Designing an antibody Fv against krait phospholipase A2

The target is basic phospholipase A2 3 from Bungarus caeruleus: NLQQFKNMIQCAGTRTWTAYINYGCYCGKGGSGTPVDKLDRCCYTHDHCYNQADSIPGCNPNIKTYSYTCTQPNITCTRTADACAKFLCDCDRTAAICFASAPYNINNIMISASNSCQ

The starting antibody Fv is: VH: QVQLQQSGPRLVRPSQTLSLTCAISGDSVSRKGLVWSWIRQSPSRGLEWLGRTIYTSQWRDDYAVSVKSRITVNPDTSRNQFTLQLNSVTPEDTALYYCARGGSKDYPGDYRFGYWGQGTLVTVSS VL: QSALTQPASVSGSPGQSITISCTGTSSDIGYYDLVSWYQQHPDKAPKVLLYEVTKRPSGVSSRFSGSKSGNTASLTISGLQAEDQADYHCSSLTDRKPTVFGGGTKLTVL

The predicted pose of the binder on its target:
């Protein structure tokens, strides 16, 4: 679920999850245009990963609870037969790791409404 | 210590432009990531966020849909201040207006408003 | 109308606990954990009490606590004191939109 994703972000990296809610063209809800940097591409990939979850009945990324462990900075998704839980955990884990490895450019915050995202 | 000091007229006639100024001490209006906002308060509507400007590589603004066609928030780096301009006012714009700063060094772009001006009660009437 | 719904007033006696609710939608409170609470005494600007649903700024008493369930955030004041008599406002981020506020709650300490 969304709270678990926020915890993964803080497990894998040093920034709080609030750093990623309005960054680039894709970090935050929705998005359009070409990702502006590596961090924005992480968000683009995560957005598309969640879109694939829409094909799994009842698989709501905001609500569905999966099982994982954090041994900082390592995230491990618990093996499960629940296809939704496995898929969402993998989406979130991949994104959290991607965020932690990407440079953070303050000049790319709050640009989603600009021509840069067209 | 950061302080926000407001100034501007307290009475404005309908159809005119409301202009308020927020002078900043203890910080720079051009510091990256700070959210410089105007917020108003009335008994019937409570607190209402109107708009903000923020500096990163350039100044970017955003405005509440309800006022977007009439509002401008302008930074003035030479005087270390920012202004509200609200065009074509009506009595519905009568309110207590606050300037406020969101964001911080550790939380750029955050809408948590930790610093507020003293407030300016603006009455719009003939 | 305000975008977030708060009760118009609540009251309590010294020493009691009271809770103020703030109800939004799945597009604001229900989606983000970015609820802030502000305390406002008469003729004063609002002051941040809580942010990110549960976090307290330095200098804010641990008597103030916050929680969220679904589309509703709650501010709880324990050990109610006379100085807590004030207006309380909630706010939330929406998607990529600016913050929205609740209508405010007047707390009376009896």
């Amino acid at each position: 679920n969304l709270q678990q994703f926020k915890n993964m972000i803080q497990c894998a990296g040093t920034r709080t999850w609030t750093a990623y809610i309005n960054y680039g063209c894709y970090c935050g809800k929705g998005g359009s245009g070409t990702p502006v940097d590596k961090l924005d591409r992480c968000c683009y990939t995560h957005d598309h990963c969640y879109n694939q979850a829409d094909s799994i009945p009842g698989c709501n990324p905001n609500i569905k609870t999966y099982s994982y462990t954090c041994t900082q900075p390592n995230i491990t998704c618990t093996r499960t037969a629940d296809a939704c839980a496995k898929f969402l955990c993998d989406c979130d884990r991949t994104a959290a790791i991607c965020f932690a490895s990407a440079p953070y450019n303050i000049n790319n915050i709050m640009i989603s409404a600009s021509n840069s995202c067209q | 210590q950061v302080q926000l000091q407001q100034s501007g007229p307290r009475l404005v006639r309908p159809s005119q432009t409301l202009s308020l100024t927020c002078a900043i001490s203890g910080d720079s209006v051009s510091r990256k990531g700070l959210v410089w906002s105007w917020i108003r308060q009335s008994p019937s509507r409570g607190l209402e966020w109107l708009g903000r400007t923020i500096y990163t590589s350039q100044w970017r603004d955003d405005y509440a849909v309800s006022v977007k066609s009439r509002i401008t928030v302008n930074p003035d780096t030479s005087r270390n201040q920012f202004t509200l301009q609200l065009n074509s006012v009506t009595p519905e714009d009568t309110a207590l207006y606050y300037c406020a700063r969101g964001g911080s060094k550790d939380y750029p772009g955050d809408y948590r408003f930790g610093y507020w001006g003293q407030g300016t009660l603006v009455t719009v009437s003939s | 109308q305000s975008a977030l719904t708060q009760p118009a007033s609540v009251s309590g006696s010294p020493g009691q606990s009271i809770t103020i609710s703030c109800t939004g939608t799945s597009s604001d409170i229900g989606y983000y954990d970015l609820v802030s609470w502000y305390q406002q005494h008469p003729d004063k600007a609002p002051k941040v009490l809580l942010y990110e649903v549960t976090k307290r700024p330095s200098g804010v008493s641990s008597r103030f606590s916050g929680s969220k369930s679904g589309n509703t955030a709650s501010l709880t004041i324990s050990g109610l004191q006379a100085e807590d008599q004030a207006d309380y406002h909630c706010s939330s981020l929406t998607d990529r939109k600016p913050t929205v506020f609740g209508g405010g709650t007047k707390l009376t300490v009896l």

The site combines helical target residues, including Lys6, Trp17 and Thr18, with loops bearing Ile21, Lys29 and the largely hydrophobic stretch from Ile106 to Ile111. HC and LC mark the antibody's heavy and light chains, each numbered sequentially. All structures and outcomes here are predicted by a model, and none comes from an experiment.

What happens when LC Asp33, which forms a salt bridge with target Lys6 and lies against Trp17, is mutated to Tyr? Predicted binding is about the same, so the starting design remains the running best. The ring rests on target Leu2 instead, and this contact, with shifts elsewhere, may offset the lost charge pair.

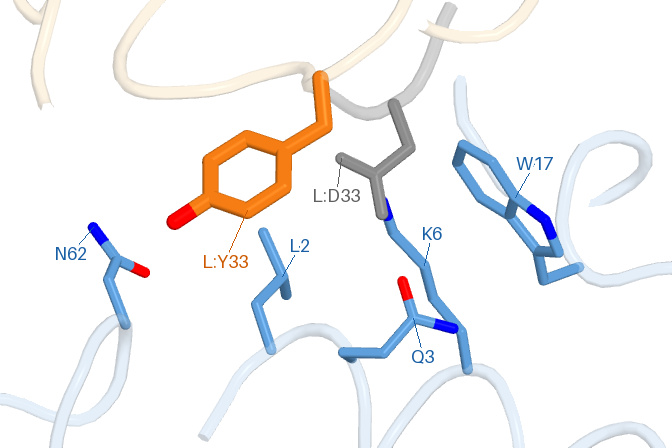
LC Asp33 to Tyr, with the old side chain gray, the new one orange, and target residues including Leu2, Lys6 and Trp17 blue. Throughout, dashed lines are the polar contacts of just the one model drawn; the description keeps to bonds found in a majority of the models.

How does HC Ile54 to Leu fare, at a position that presses against target Met110? The mutant is less likely to bind, by the model. No reliable pose emerges, but since both residues are hydrophobic and equal in size, the branching of the side chain may matter.

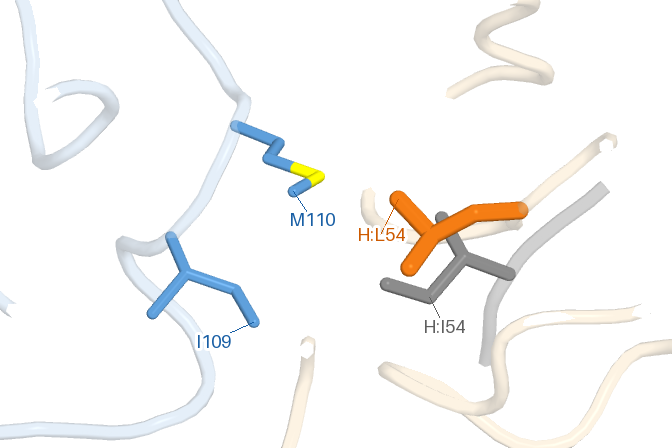
HC Ile54 to Leu beside target Ile109 and Met110.

LC Tyr31 lies against target Lys29, so what does Tyr31 to Ser do? Predicted binding is weaker. The model cannot place this mutant with confidence; plausibly, serine is too short to cover the lysine's hydrocarbon stem.

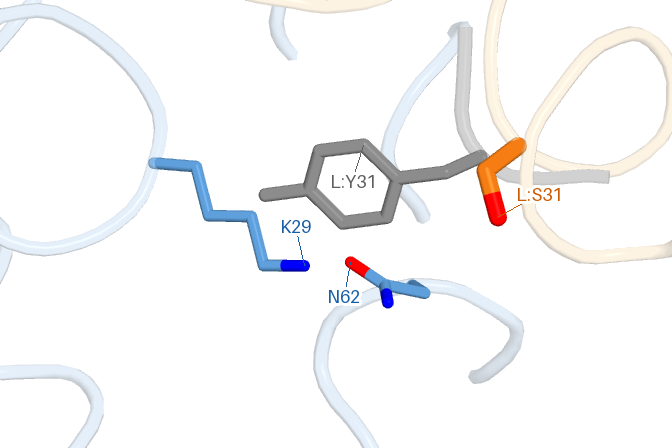
LC Tyr31 to Ser with target Lys29 and Asn62.

And LC Tyr31 to Ala, at the same contact with target Lys29? It is also disfavored by the calculation, and its pose is uncertain. Neither a small polar nor a small nonpolar residue replaces tyrosine, suggesting that the ring's broad surface is what counts.

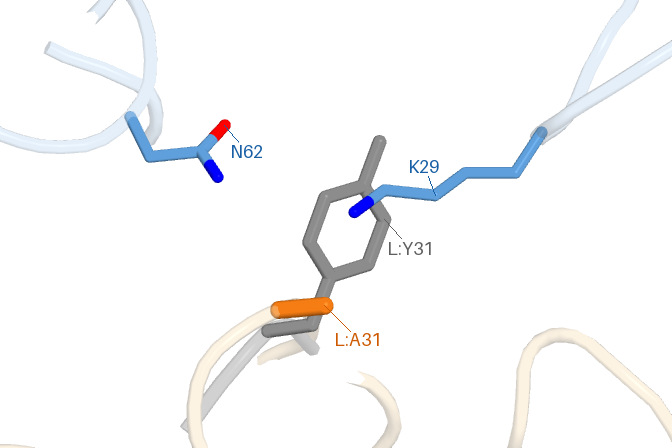
LC Tyr31 to Ala with target Lys29 and Asn62.

What follows from HC Pro108 to Phe, where the proline touches target Ile106? Predicted binding is essentially unchanged, and the mutation is not kept. The pose is too uncertain to show how the larger ring is accommodated.

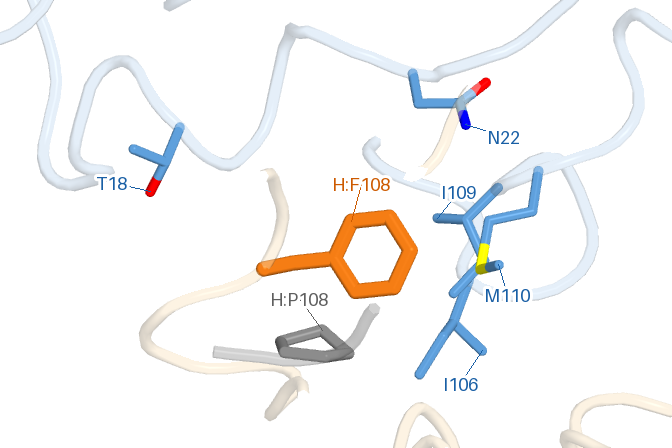
HC Pro108 to Phe among target Thr18, Asn22, Ile106, Ile109 and Met110.

LC Arg96 touches and hydrogen-bonds to target Ser112. What is the effect of Arg96 to Ser? The mutation is predicted to destabilize the complex. There is no dependable structure to inspect, though serine presumably lacks the reach that arginine provides.

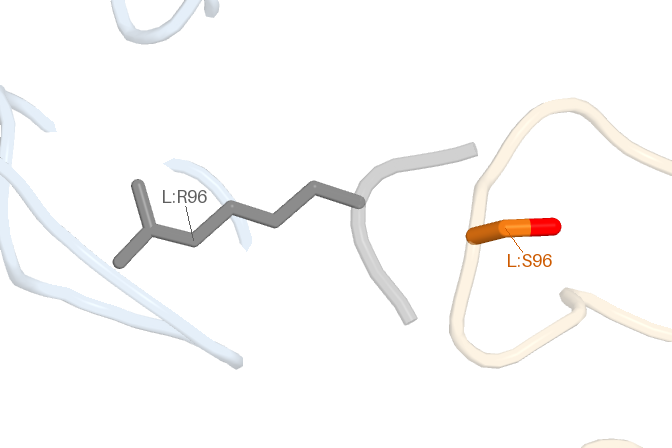
LC Arg96 to Ser, with the earlier binder superimposed on the mutant's pose.

What about HC Arg52 to Leu, where the arginine only grazes target Met110? Predicted binding weakens, and the model settles on no clear pose. So faint a contact does not explain the loss; the arginine may help support the antibody's own loops.

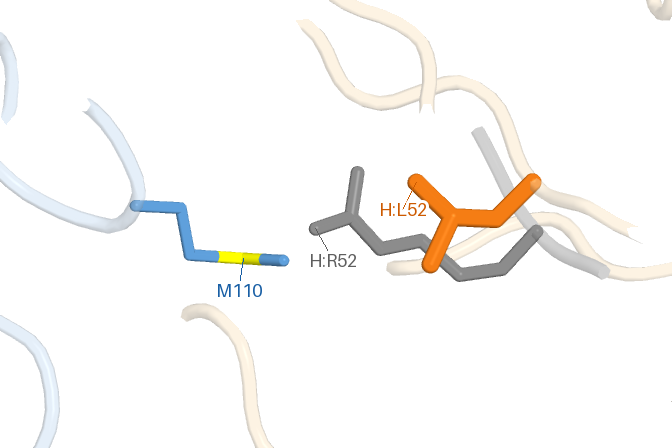
HC Arg52 to Leu near target Met110.

HC Thr56, in CDR-H2, sits against target Asn107 and Ile109. What comes of Thr56 to Gly? The modelled interface improves, and this mutant becomes the running best. Glycine merely brushes target Asn107, but HC Arg52 now rests on target Met110, while LC Arg96 meets target Gly28 and hydrogen-bonds to the backbone of Cys27. Removing the side chain may let the antibody settle more comfortably across the site.

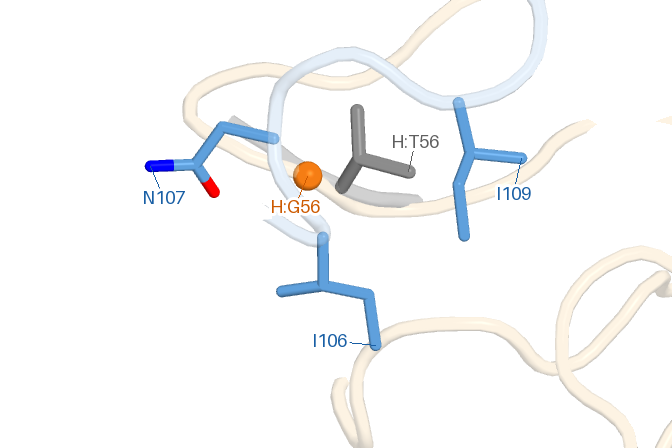
HC Thr56 to Gly with target Ile106, Asn107 and Ile109.

With HC Gly56 in place, HC Ile54 contacts both target Ile109 and Met110. How does Ile54 to Leu fare now? It is again disfavored by the calculation, with no trustworthy pose. The same result in both backgrounds supports the inference that isoleucine's shape suits this position.

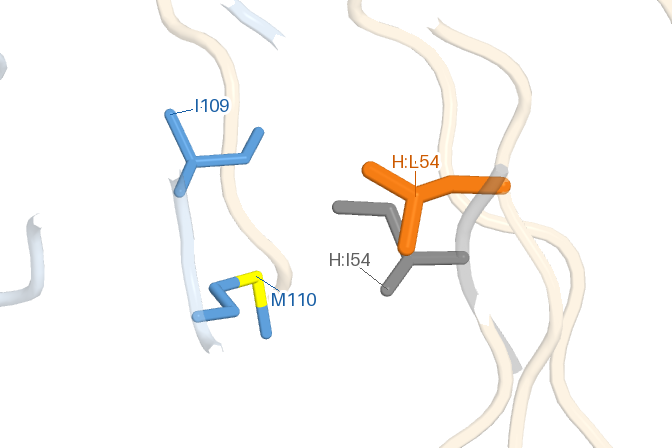
HC Ile54 to Leu next to target Ile109 and Met110.

What does LC Glu52 to Phe do, where the glutamate lightly touches target Trp17 and Thr18? Predicted binding is far weaker. The mutant cannot be placed reliably, so the cause is unclear, but a bulky ring may crowd this spot or remove useful polarity.

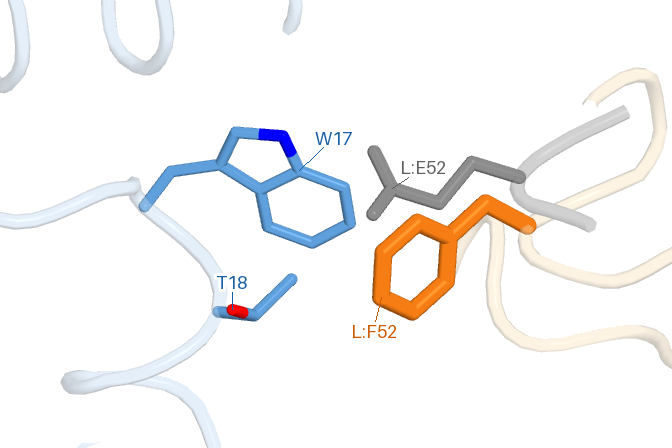
LC Glu52 to Phe beside target Trp17 and Thr18.

HC Gly102, in CDR-H3, makes no consistent contact with the target. What is the result of Gly102 to Met? Predicted binding is far stronger, and the mutation joins HC Gly56 in the running best. Methionine itself only skims target Met110. However, HC Pro108 now lies against target Ala19 and Tyr104, and HC Gly109 makes a backbone hydrogen bond to target Thr18, while HC Ile54 and Ser57 lose their contacts with target Met110 and Asn107, respectively. The benefit is probably indirect, with methionine filling space or restraining a flexible loop.

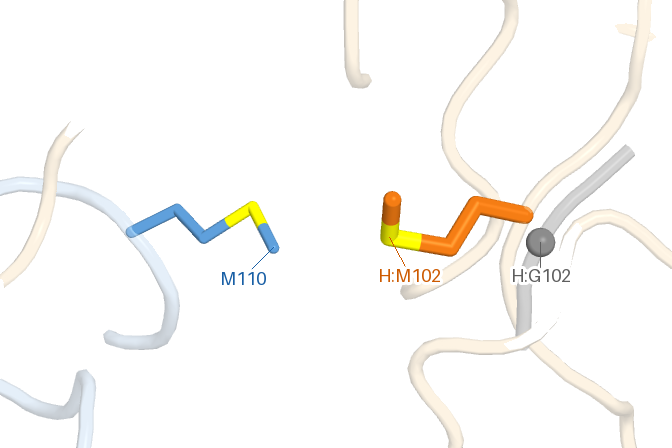
HC Gly102 to Met near target Met110.

How does the model treat HC Gly33 to Leu, where the glycine just reaches target Ile106 and Ile109? The mutant is probably less likely to bind, by the model, and is set aside. Leucine does rest on target Ile106, and other contacts form, although LC Arg96 leaves target Gly28. These changes do not readily explain the result; CDR-H1 may prefer glycine's backbone freedom.

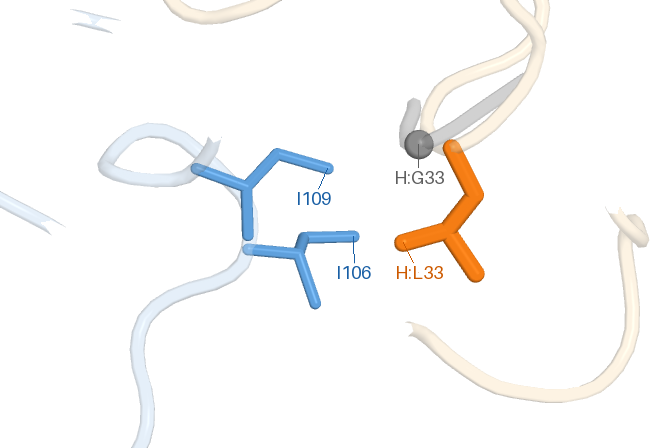
HC Gly33 to Leu with target Ile106 and Ile109.

HC Tyr111 nestles against target Ile21 and Met110. What does Tyr111 to Trp bring? The modelled interface improves slightly, making this the running best. Tryptophan keeps target Met110, exchanges Ile21 for Asn22, and hydrogen-bonds to the backbone of Thr18. Its broad ring and NH donor seem to suit this mixed surface. The gain may be limited because HC Ile54 loses target Ile109, and LC Arg96 loses target Cys27 and Gly28.

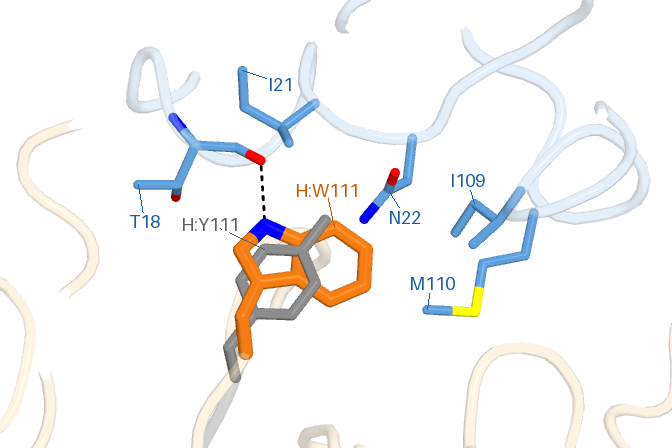
HC Tyr111 to Trp among target Thr18, Ile21, Asn22 and Met110.

HC Arg60 hydrogen-bonds to the target backbone at Asn107, Ile109 and Met110 and leans on Ile111. What happens with Arg60 to Tyr? The modelled interface deteriorates. Tyrosine touches target Ile111 and Ser114 but makes none of those bonds. Arginine can donate to several backbone carbonyls at once, and contacts gained elsewhere apparently do not make up for that.

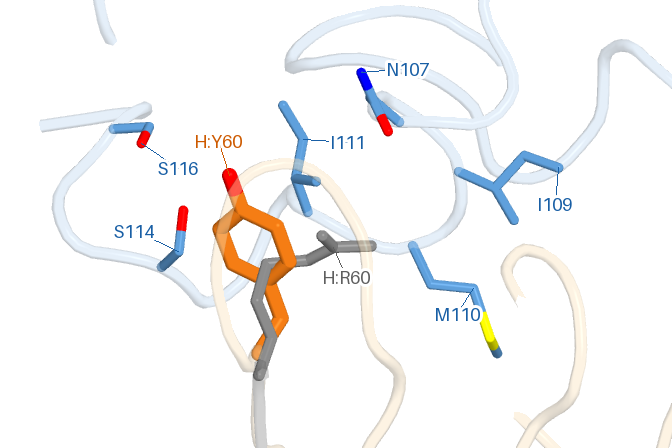
HC Arg60 to Tyr with target Asn107, Ile109, Met110, Ile111 and Ser114.

What does the reversion HC Met102 to Gly do, where the methionine has a glancing contact with target Met110? It is predicted to destabilize the complex greatly, so methionine stays. Glycine has no lasting contact, HC Pro108 shifts from target Ala19 to Ile106, HC Arg52 leaves target Met110, and HC Arg60 loses its bond to target Asn107. This supports the idea that methionine positions other residues.

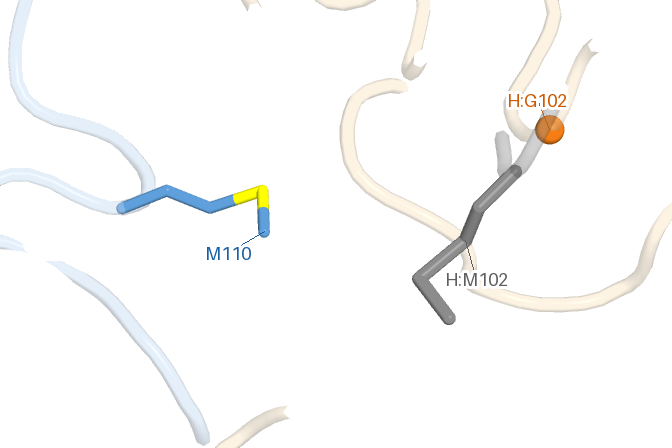
HC Met102 to Gly near target Met110.

The overall best design carries HC Thr56 to Gly, HC Gly102 to Met and HC Tyr111 to Trp. Its predicted binding is far stronger than that of the starting design, and its interface is modelled with confidence.

Its sequence is: VH: QVQLQQSGPRLVRPSQTLSLTCAISGDSVSRKGLVWSWIRQSPSRGLEWLGRTIYGSQWRDDYAVSVKSRITVNPDTSRNQFTLQLNSVTPEDTALYYCARMGSKDYPGDWRFGYWGQGTLVTVSS VL: QSALTQPASVSGSPGQSITISCTGTSSDIGYYDLVSWYQQHPDKAPKVLLYEVTKRPSGVSSRFSGSKSGNTASLTISGLQAEDQADYHCSSLTDRKPTVFGGGTKLTVL

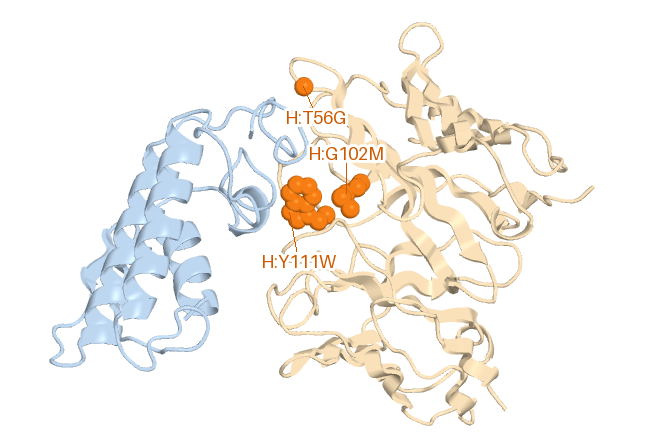
The whole final complex, with the target pale blue, the antibody pale orange and the mutated side chains as orange spheres.

So what does this target want from a binder? The predictions favor surrounding target Met110 with nonpolar surface from HC Val35, Ile54 and Trp111, alongside HC Arg52, while a long hydrogen-bond donor, HC Arg60, holds the neighbouring target backbone. HC Lys32 adds contacts with target Ile106 and Asn107. They also favor glycine at HC 56 and especially methionine at HC 102, which appears to set CDR-H3 against target Thr18 and Ala19.

On the light chain, the favored design lays LC Tyr31 and Tyr32 against target Lys29, and LC Leu34 against target Trp17 and Ile21. The salt bridge from LC Asp33 to target Lys6 appears replaceable.

The predictions argue against small residues at LC 31, serine at LC 96 (tested only in the starting design), leucine at HC 52, HC 54 and probably HC 33, and tyrosine at HC 60. They argue most strongly against phenylalanine at LC 52 and glycine at HC 102, both positions where the favored residue makes only modest contact with the target.